Reading a minibinder interface on a lysozyme inhibitor

A valine at the head of a run of small loop residues was the most distinctive feature of this site. The target was a lysozyme inhibitor from Pseudomonadota, and its partner was a helical minibinder of 94 residues. Every structure and binding outcome described here came from computation, not experiment.

Target sequence: MKYLIGASLIALALAGCNSYPAKNAPQENSVPSTPAETQVINFVGPMDLTIQLKSSDNFETAEMTDNSGRVHHLKQTVAASGVRLANDQGVSIHFKRGEGIVELVKDKPISITEYKK

Starting binder sequence: SPHLSKKNRKKLRKAVKILRKEIKKNRKIIVEEFGVNPKYYLEFLRMVAEEALVEGTSLDVIRDIIKEQAGPIIDEKELDFFVKMVHKVLKRVN

Backbone model:
């Protein structure tokens, strides 16, 4: 049947994605690219503090794990420089070029440094 | 913003439009040198501009607002860049 068009909704969703300049291959936005890559950054701080920061959306959100194994779910937020992620419990991490500051408790900054494994 | 006068709300809207253009023009420096996503950088600068419209738009006042709001700003060159951008924009809307 020429009018049996179960997929026509998908075609309409693609109509509005031509508004940016082409730089490489055309980018599809009707099916969001699932970020396949998981990025992990490991930090060390004083008194054997270790922090793992893990993201699969280019740090728009991240999971931060400390020595205790507690996992904090953070969202990127306003920053003048570097990348800052925080939650509404006062937990935050702010890093740039391998250096950073983490607050596991609001207003208690701890200096941290990236290390590679 | 409800805590701004009507005049200052209009100035802030104009300032944000100009800031968006300035950020787009300087996107490479902001992303590559400052390492910050332009979306969150714009939100930061909007907050600074909003406060400066109330407290004063001189270089020194803008610098103090940025220092207070930014948390640990590590680089003085980045601070100077931010102060000059906000000051230039607010001068155009005042």
């Amino acid at each position: 049947m020429k009018y049996l068009i179960g997929a026509s909704l998908i075609a309409l969703a693609l109509a509005g994605c031509n508004s940016y300049p082409a730089k490489n291959a055309p980018q599809e936005n009707s099916v969001p690219s699932t970020p396949a890559e998981t990025q992990v950054i490991n930090f060390v701080g004083p008194m054997d503090l270790t922090i793992q920061l893990k993201s699969s959306d280019n740090f728009e959100t991240a999971e931060m794990t400390d020595n205790s194994g507690r996992v904090h779910h953070l969202k990127q937020t306003v920053a003048a420089s570097g990348v800052r992620l925080a939650n509404d419990q006062g937990v935050s991490i702010h890093f740039k070029r391998g250096e950073g500051i983490v607050e596991l408790v609001k207003d208690k900054p701890i200096s941290i440094t990236e290390y590679k494994k | 913003s409800p805590h701004l006068s009507k005049k200052n709300r209009k100035k802030l809207r104009k300032a944000v439009k100009i800031l968006r253009k300035e950020i787009k023009k300087n996107r490479k420096i902001i992303v590559e040198e400052f390492g910050v996503n332009p979306k969150y950088y714009l939100e930061f600068l909007r907050m600074v501009a909003e406060e400066a419209l109330v407290e004063g738009t001189s270089l020194d006042v803008i610098r103090d607002i940025i220092k207070e709001q930014a948390g640990p700003i590590i680089d003085e060159k980045e601070l100077d860049f931010f102060v000059k951008m906000v000051h230039k924009v607010l001068k155009r809307v005042n």

At the start, Tyr40, Glu43, Phe44 and Met47 of the binder's second helix surrounded that valine, Val78. The target loop continued through Ala79, Ala80, Ser81 and Gly82, with the target's Glu60, Lys96 and Arg97 nearby. Each mutation was made in the current lead, initially this design, and judged against it.

Trial 1. Mutating phenylalanine 34 to tyrosine in the binder's first helix sent computed binding sharply down. Both residues hydrogen-bonded through their backbone to the target's Ser81 and Gly82. However, binder Val36 lost contact with target Ala79, and binder Tyr41 with target Ala80, suggesting that the added hydroxyl disturbed the fit around the loop.

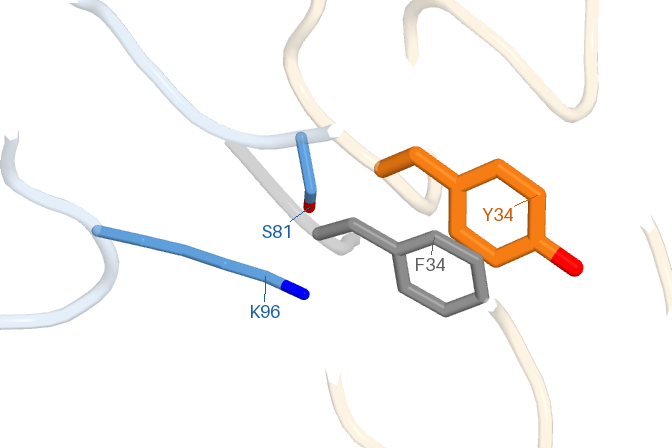
Phenylalanine 34 to tyrosine, with the old side chain in gray, the new one in orange, and target Ser81 and Lys96 in blue. Each close-up shows one of several predicted models, with close polar atoms joined by dashes; the discussion ignores those that don't recur across predictions.

Trial 2. Glutamate 78 to lysine, in the fourth helix, drove computed binding far down. The glutamate had made a hydrogen bond to target Ser81 and a salt bridge with target Lys96. The variant could not be placed reliably, plausibly because charge reversal turned attraction into repulsion.

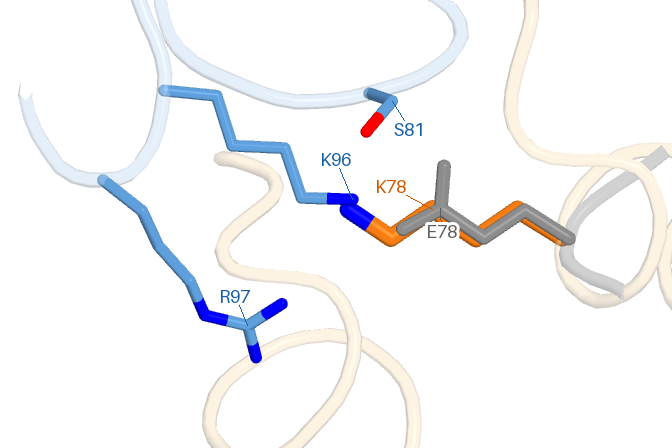
Glutamate 78 to lysine, overlaid on the earlier pose beside target Ser81, Lys96 and Arg97.

Trial 3. With the mutation of asparagine 37 to isoleucine, computed binding fell steeply. This asparagine, in the loop before the second helix, had only grazed the target's Glu60 and Gln76, yet the variant had no dependable placement. Such light contacts did not explain the loss.

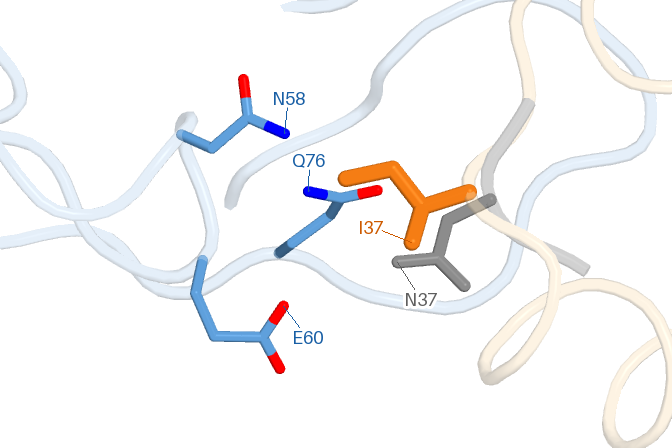
Asparagine 37 to isoleucine, overlaid on the earlier pose beside target Asn58, Glu60 and Gln76.

Trial 4. Changing tyrosine 40 to glutamine lowered computed binding. Glutamine still lay against the target's Gln76, Thr77 and Val78, and added a hydrogen bond to the Val78 backbone. That apparently did not make up for losing the tyrosine's hydrogen bond and packing with target Glu60, along with binder Tyr41's contact with target Ala80.

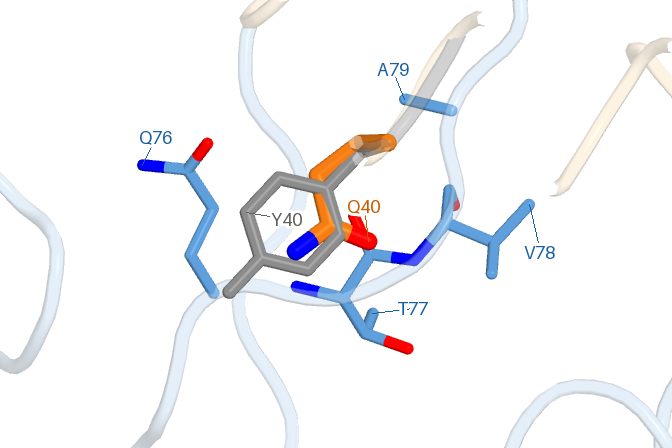
Tyrosine 40 to glutamine, with target Gln76, Thr77, Val78 and Ala79.

Trial 5. Tyrosine 40 to glycine took computed binding a long way down, and no trustworthy bound arrangement emerged. Glycine left no side chain to reach target Glu60 or cover Gln76 through Val78, and its flexibility may also have loosened the second helix.

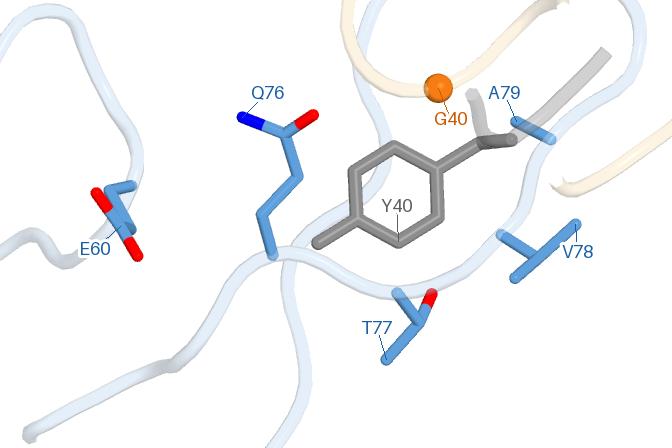
Tyrosine 40 to glycine, with target Glu60 and Gln76 through Ala79.

Trial 6. After the mutation of methionine 47 to alanine, computed binding went down. Methionine had reached from the second helix to target Val78, whereas alanine kept no lasting contact and the binder shifted. A methyl group was probably too short to support this side of the valine.

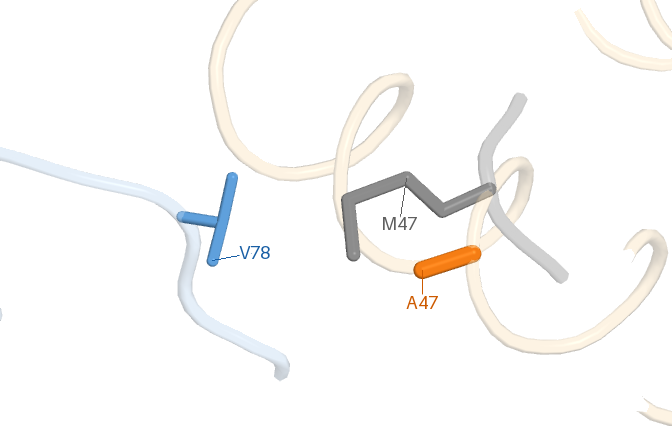
Methionine 47 to alanine, with target Val78.

Trial 7. Isoleucine 73 to leucine, in the loop before the fourth helix, raised computed binding. Isoleucine had made no consistent contact, but leucine settled against the target's His94, Phe95 and Lys96, and its backbone hydrogen-bonded to Lys96. These side chains are isomers, so moving the branch farther from the backbone likely gave a better fit to the target strand. This variant became the current lead.

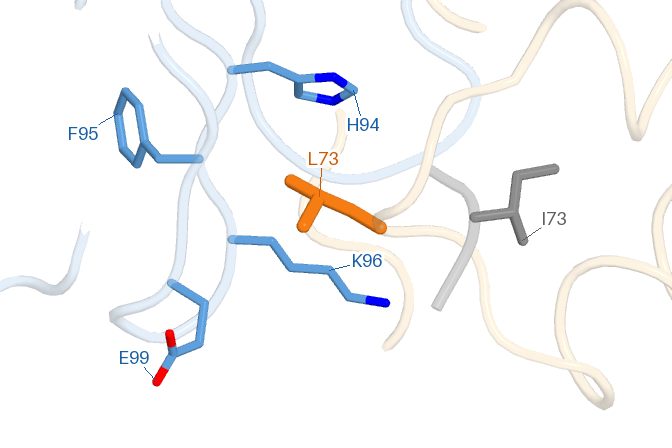
Isoleucine 73 to leucine, with target His94, Phe95, Lys96 and Glu99.

Trial 8. Mutating tyrosine 40 to leucine brought computed binding down. Leucine preserved the packing along target Gln76 through Val78 but lost the contact with Glu60. Elsewhere, binder Asp75 gained a salt bridge with target Arg97, while binder Phe34 lost its bond to target Ser81. Like the glutamine result, this suggested that tyrosine's reach and hydroxyl mattered.

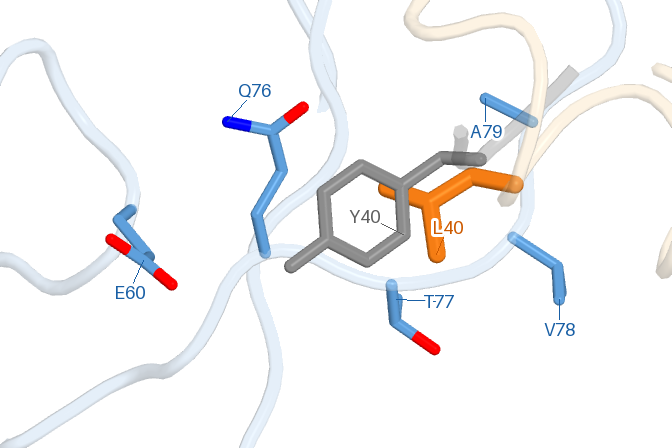
Tyrosine 40 to leucine, with target Glu60 and Gln76 through Ala79.

Trial 9. Glutamate 32 to methionine left computed binding essentially unchanged. Either residue at this first-helix position only brushed target Arg97, which may explain the tolerance. A salt bridge appeared between binder Asp75 and target Lys96 without evident benefit, and the mutation was not kept.

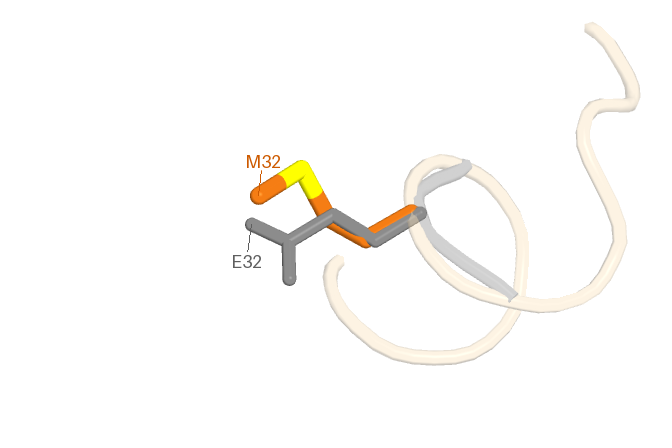
Glutamate 32 to methionine, with no target residue near enough to be drawn.

Trial 10. On changing glutamate 78 to tyrosine, computed binding dropped. The neutral ring found no stable partner to replace the glutamate's bonds with target Ser81 and Lys96. Binder Leu73 also lost its hold on Lys96, hinting that the glutamate helped position that lysine.

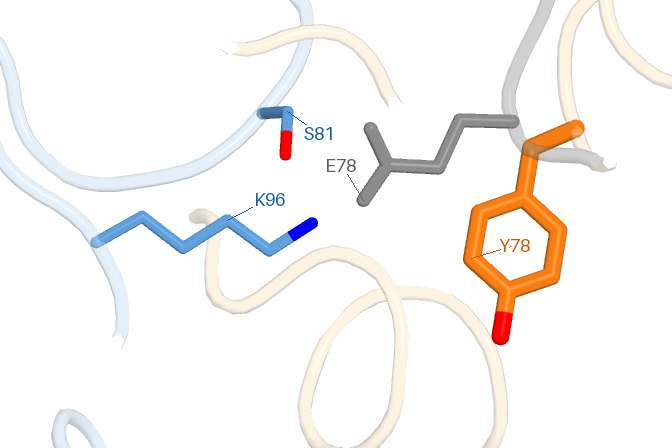
Glutamate 78 to tyrosine, with target Ser81 and Lys96.

Trial 11. Phenylalanine 82 to arginine, in the fourth helix, held computed binding about level. Arginine rested on target Ala80 as phenylalanine had, and added a hydrogen bond to its backbone. Meanwhile, binder Tyr41 left Ala80 and binder Leu73 disengaged from target Lys96. Gains and losses may have cancelled, and the current lead stood.

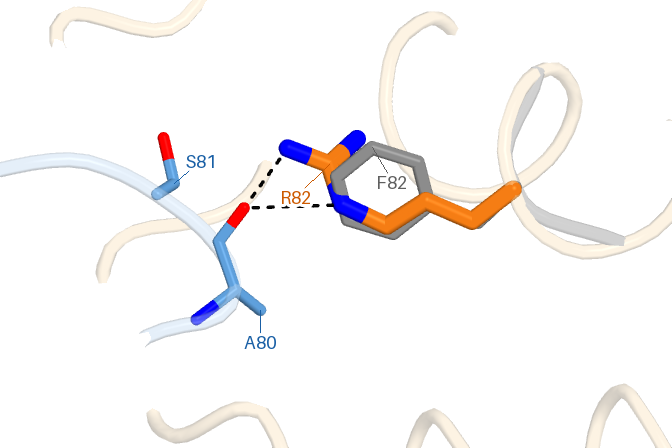
Phenylalanine 82 to arginine, with target Ala80 and Ser81.

Trial 12. With tyrosine 41 to phenylalanine, in the second helix, computed binding went up. Both rings touched target Ala80, so the local contact did not explain the gain. Removing the hydroxyl may have allowed small adjustments elsewhere: binder Met47 met target Leu4, binder Pro72 met target Tyr3, and binder Asp75 formed a salt bridge with target Lys96, although binder Phe34 lost its bond to target Ser81. Phe41 joined Leu73 in the current lead.

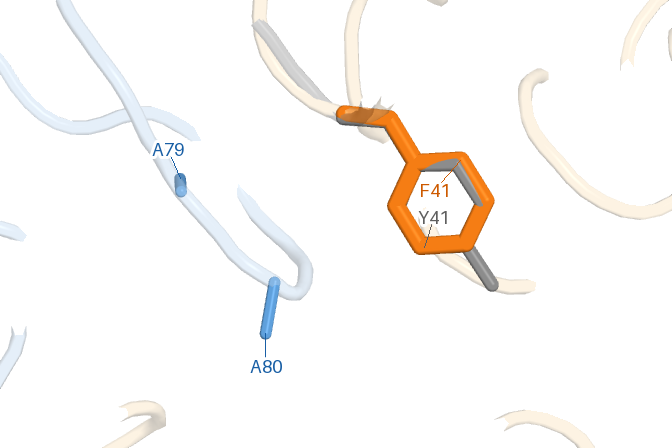
Tyrosine 41 to phenylalanine, with target Ala79 and Ala80.

Trial 13. Glutamate 78 to arginine pushed computed binding steeply down. In place of bonds to target Ser81 and Lys96, it put a positive charge near target Arg97. The binder shifted, regaining Phe34's bond to Ser81 but losing Leu73's bond to Lys96 and the Met47 and Pro72 contacts with target Leu4 and Tyr3. Together with lysine and tyrosine, this implied that removing the acid was costly and reversing its charge costlier.

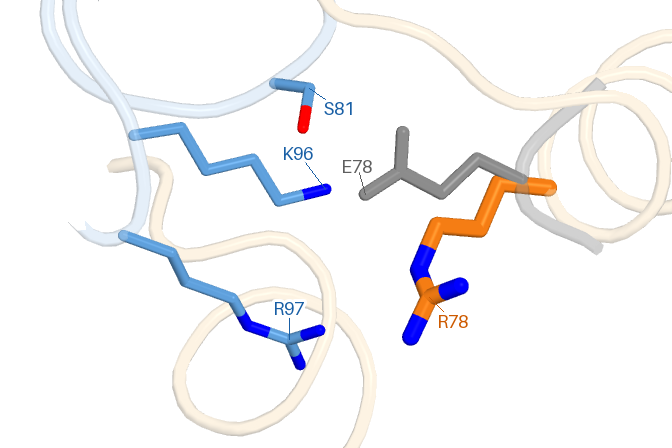
Glutamate 78 to arginine, with target Ser81, Lys96 and Arg97.

Trial 14. Changing glutamine 69 to lysine in the third helix made little difference to computed binding. Glutamine had touched target Leu4 and shared a backbone hydrogen bond with it, while lysine made no persistent contact. Binder Met47 and Pro72 also let go of target Leu4 and Tyr3, so these contacts near the target's amino terminus seemed to contribute little. Glutamine stayed.

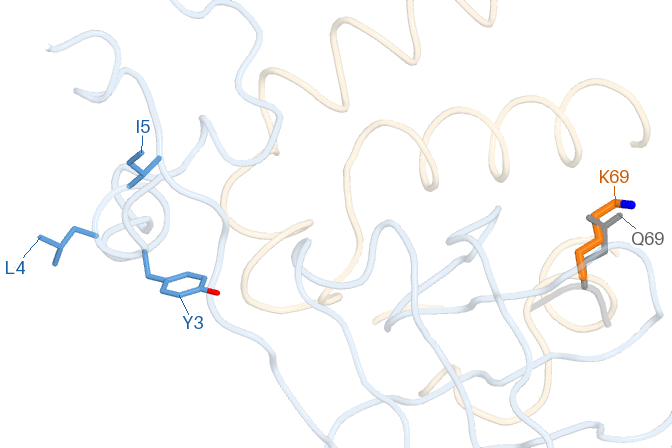
Glutamine 69 to lysine, with target Tyr3, Leu4 and Ile5.

Trial 15. After asparagine 37 to arginine, computed binding remained about the same. Where asparagine had skimmed target Glu60 and Gln76, arginine hydrogen-bonded to the backbone of target Asn58 and leaned on Val83. The binder moved, its Gly35 taking over Phe34's backbone bond to target Gly82, while Val36 and Met47 lost target Ala79 and Leu4, respectively. The apparently even trade was not kept. Given the isoleucine result, this loop may accept a flexible polar residue more readily than a branched hydrophobic one.

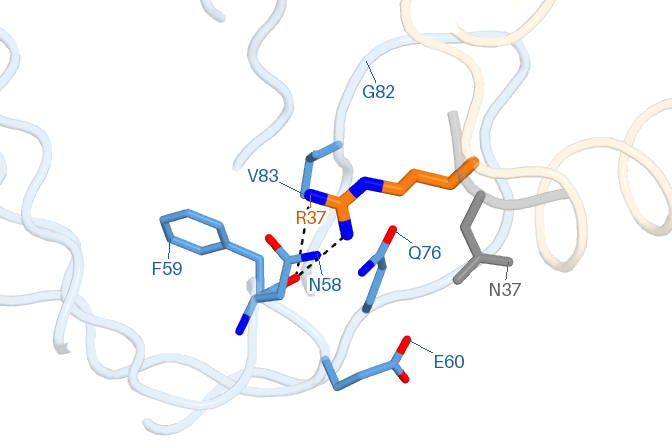
Asparagine 37 to arginine, with target Asn58, Glu60, Gln76, Gly82 and Val83.

Trial 16. Mutating phenylalanine 82 to glutamine moved computed binding up. Ring packing against target Ala80 gave way to a hydrogen bond with its backbone. Binder Phe34 recovered its bond to target Ser81, while binder Met47 lost target Leu4. Arginine had also bonded to Ala80, in an earlier lead and without a gain, so the smaller, neutral amide perhaps did so with less disturbance to its neighbors. The mutation was kept.

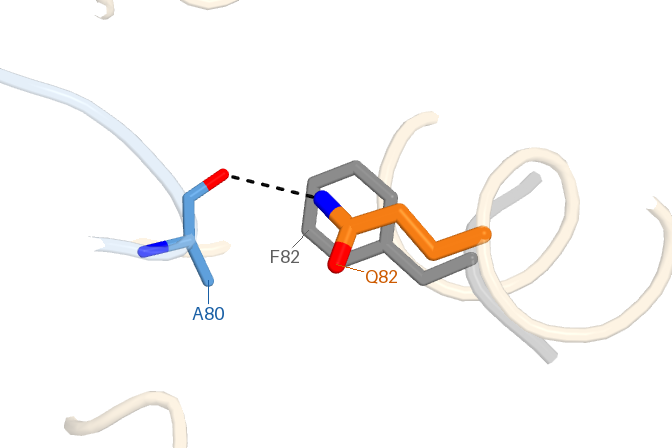
Phenylalanine 82 to glutamine, with target Ala80.

The best design overall combined isoleucine 73 to leucine, tyrosine 41 to phenylalanine and phenylalanine 82 to glutamine. Its computed binding stood far above that of the start, and its interface was predicted with confidence.

Final binder sequence: SPHLSKKNRKKLRKAVKILRKEIKKNRKIIVEEFGVNPKYFLEFLRMVAEEALVEGTSLDVIRDIIKEQAGPLIDEKELDFQVKMVHKVLKRVN

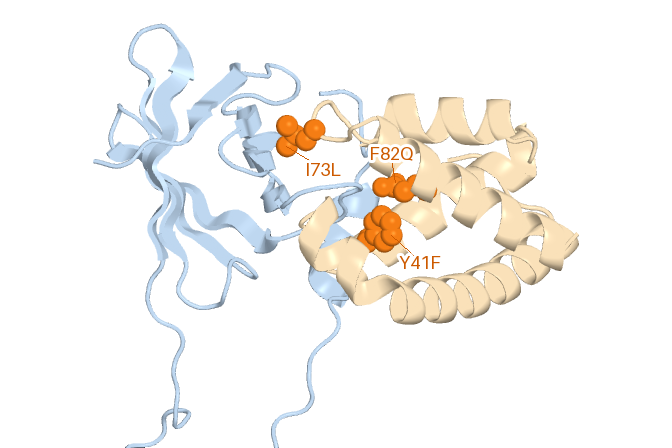
The whole final complex, with the target in pale blue, the binder in pale orange, and binder Phe41, Leu73 and Gln82 as orange spheres.

The predictions favored a binder that enclosed the target's Val78 to Gly82 loop with both packing and hydrogen bonds. On the binder's second helix, that meant tyrosine at 40 to span target Glu60 and Val78, phenylalanine at 41 against target Ala80, and a long hydrophobic side chain such as methionine at 47. Binder Val36, Glu43 and Phe44 also lined the loop but were never varied. Phenylalanine was preferred to tyrosine at binder position 34, and glutamine at 82 suited the backbone of target Ala80.

Beside the loop, the predictions favored leucine at binder position 73 against target His94 through Lys96, and glutamate at 78 to link target Ser81 and Lys96. They disfavored shortening binder residues 40 or 47, adding a hydroxyl at 34, placing isoleucine at 37, and giving up the acid at 78, especially for a positive charge facing the target's Lys96 and Arg97.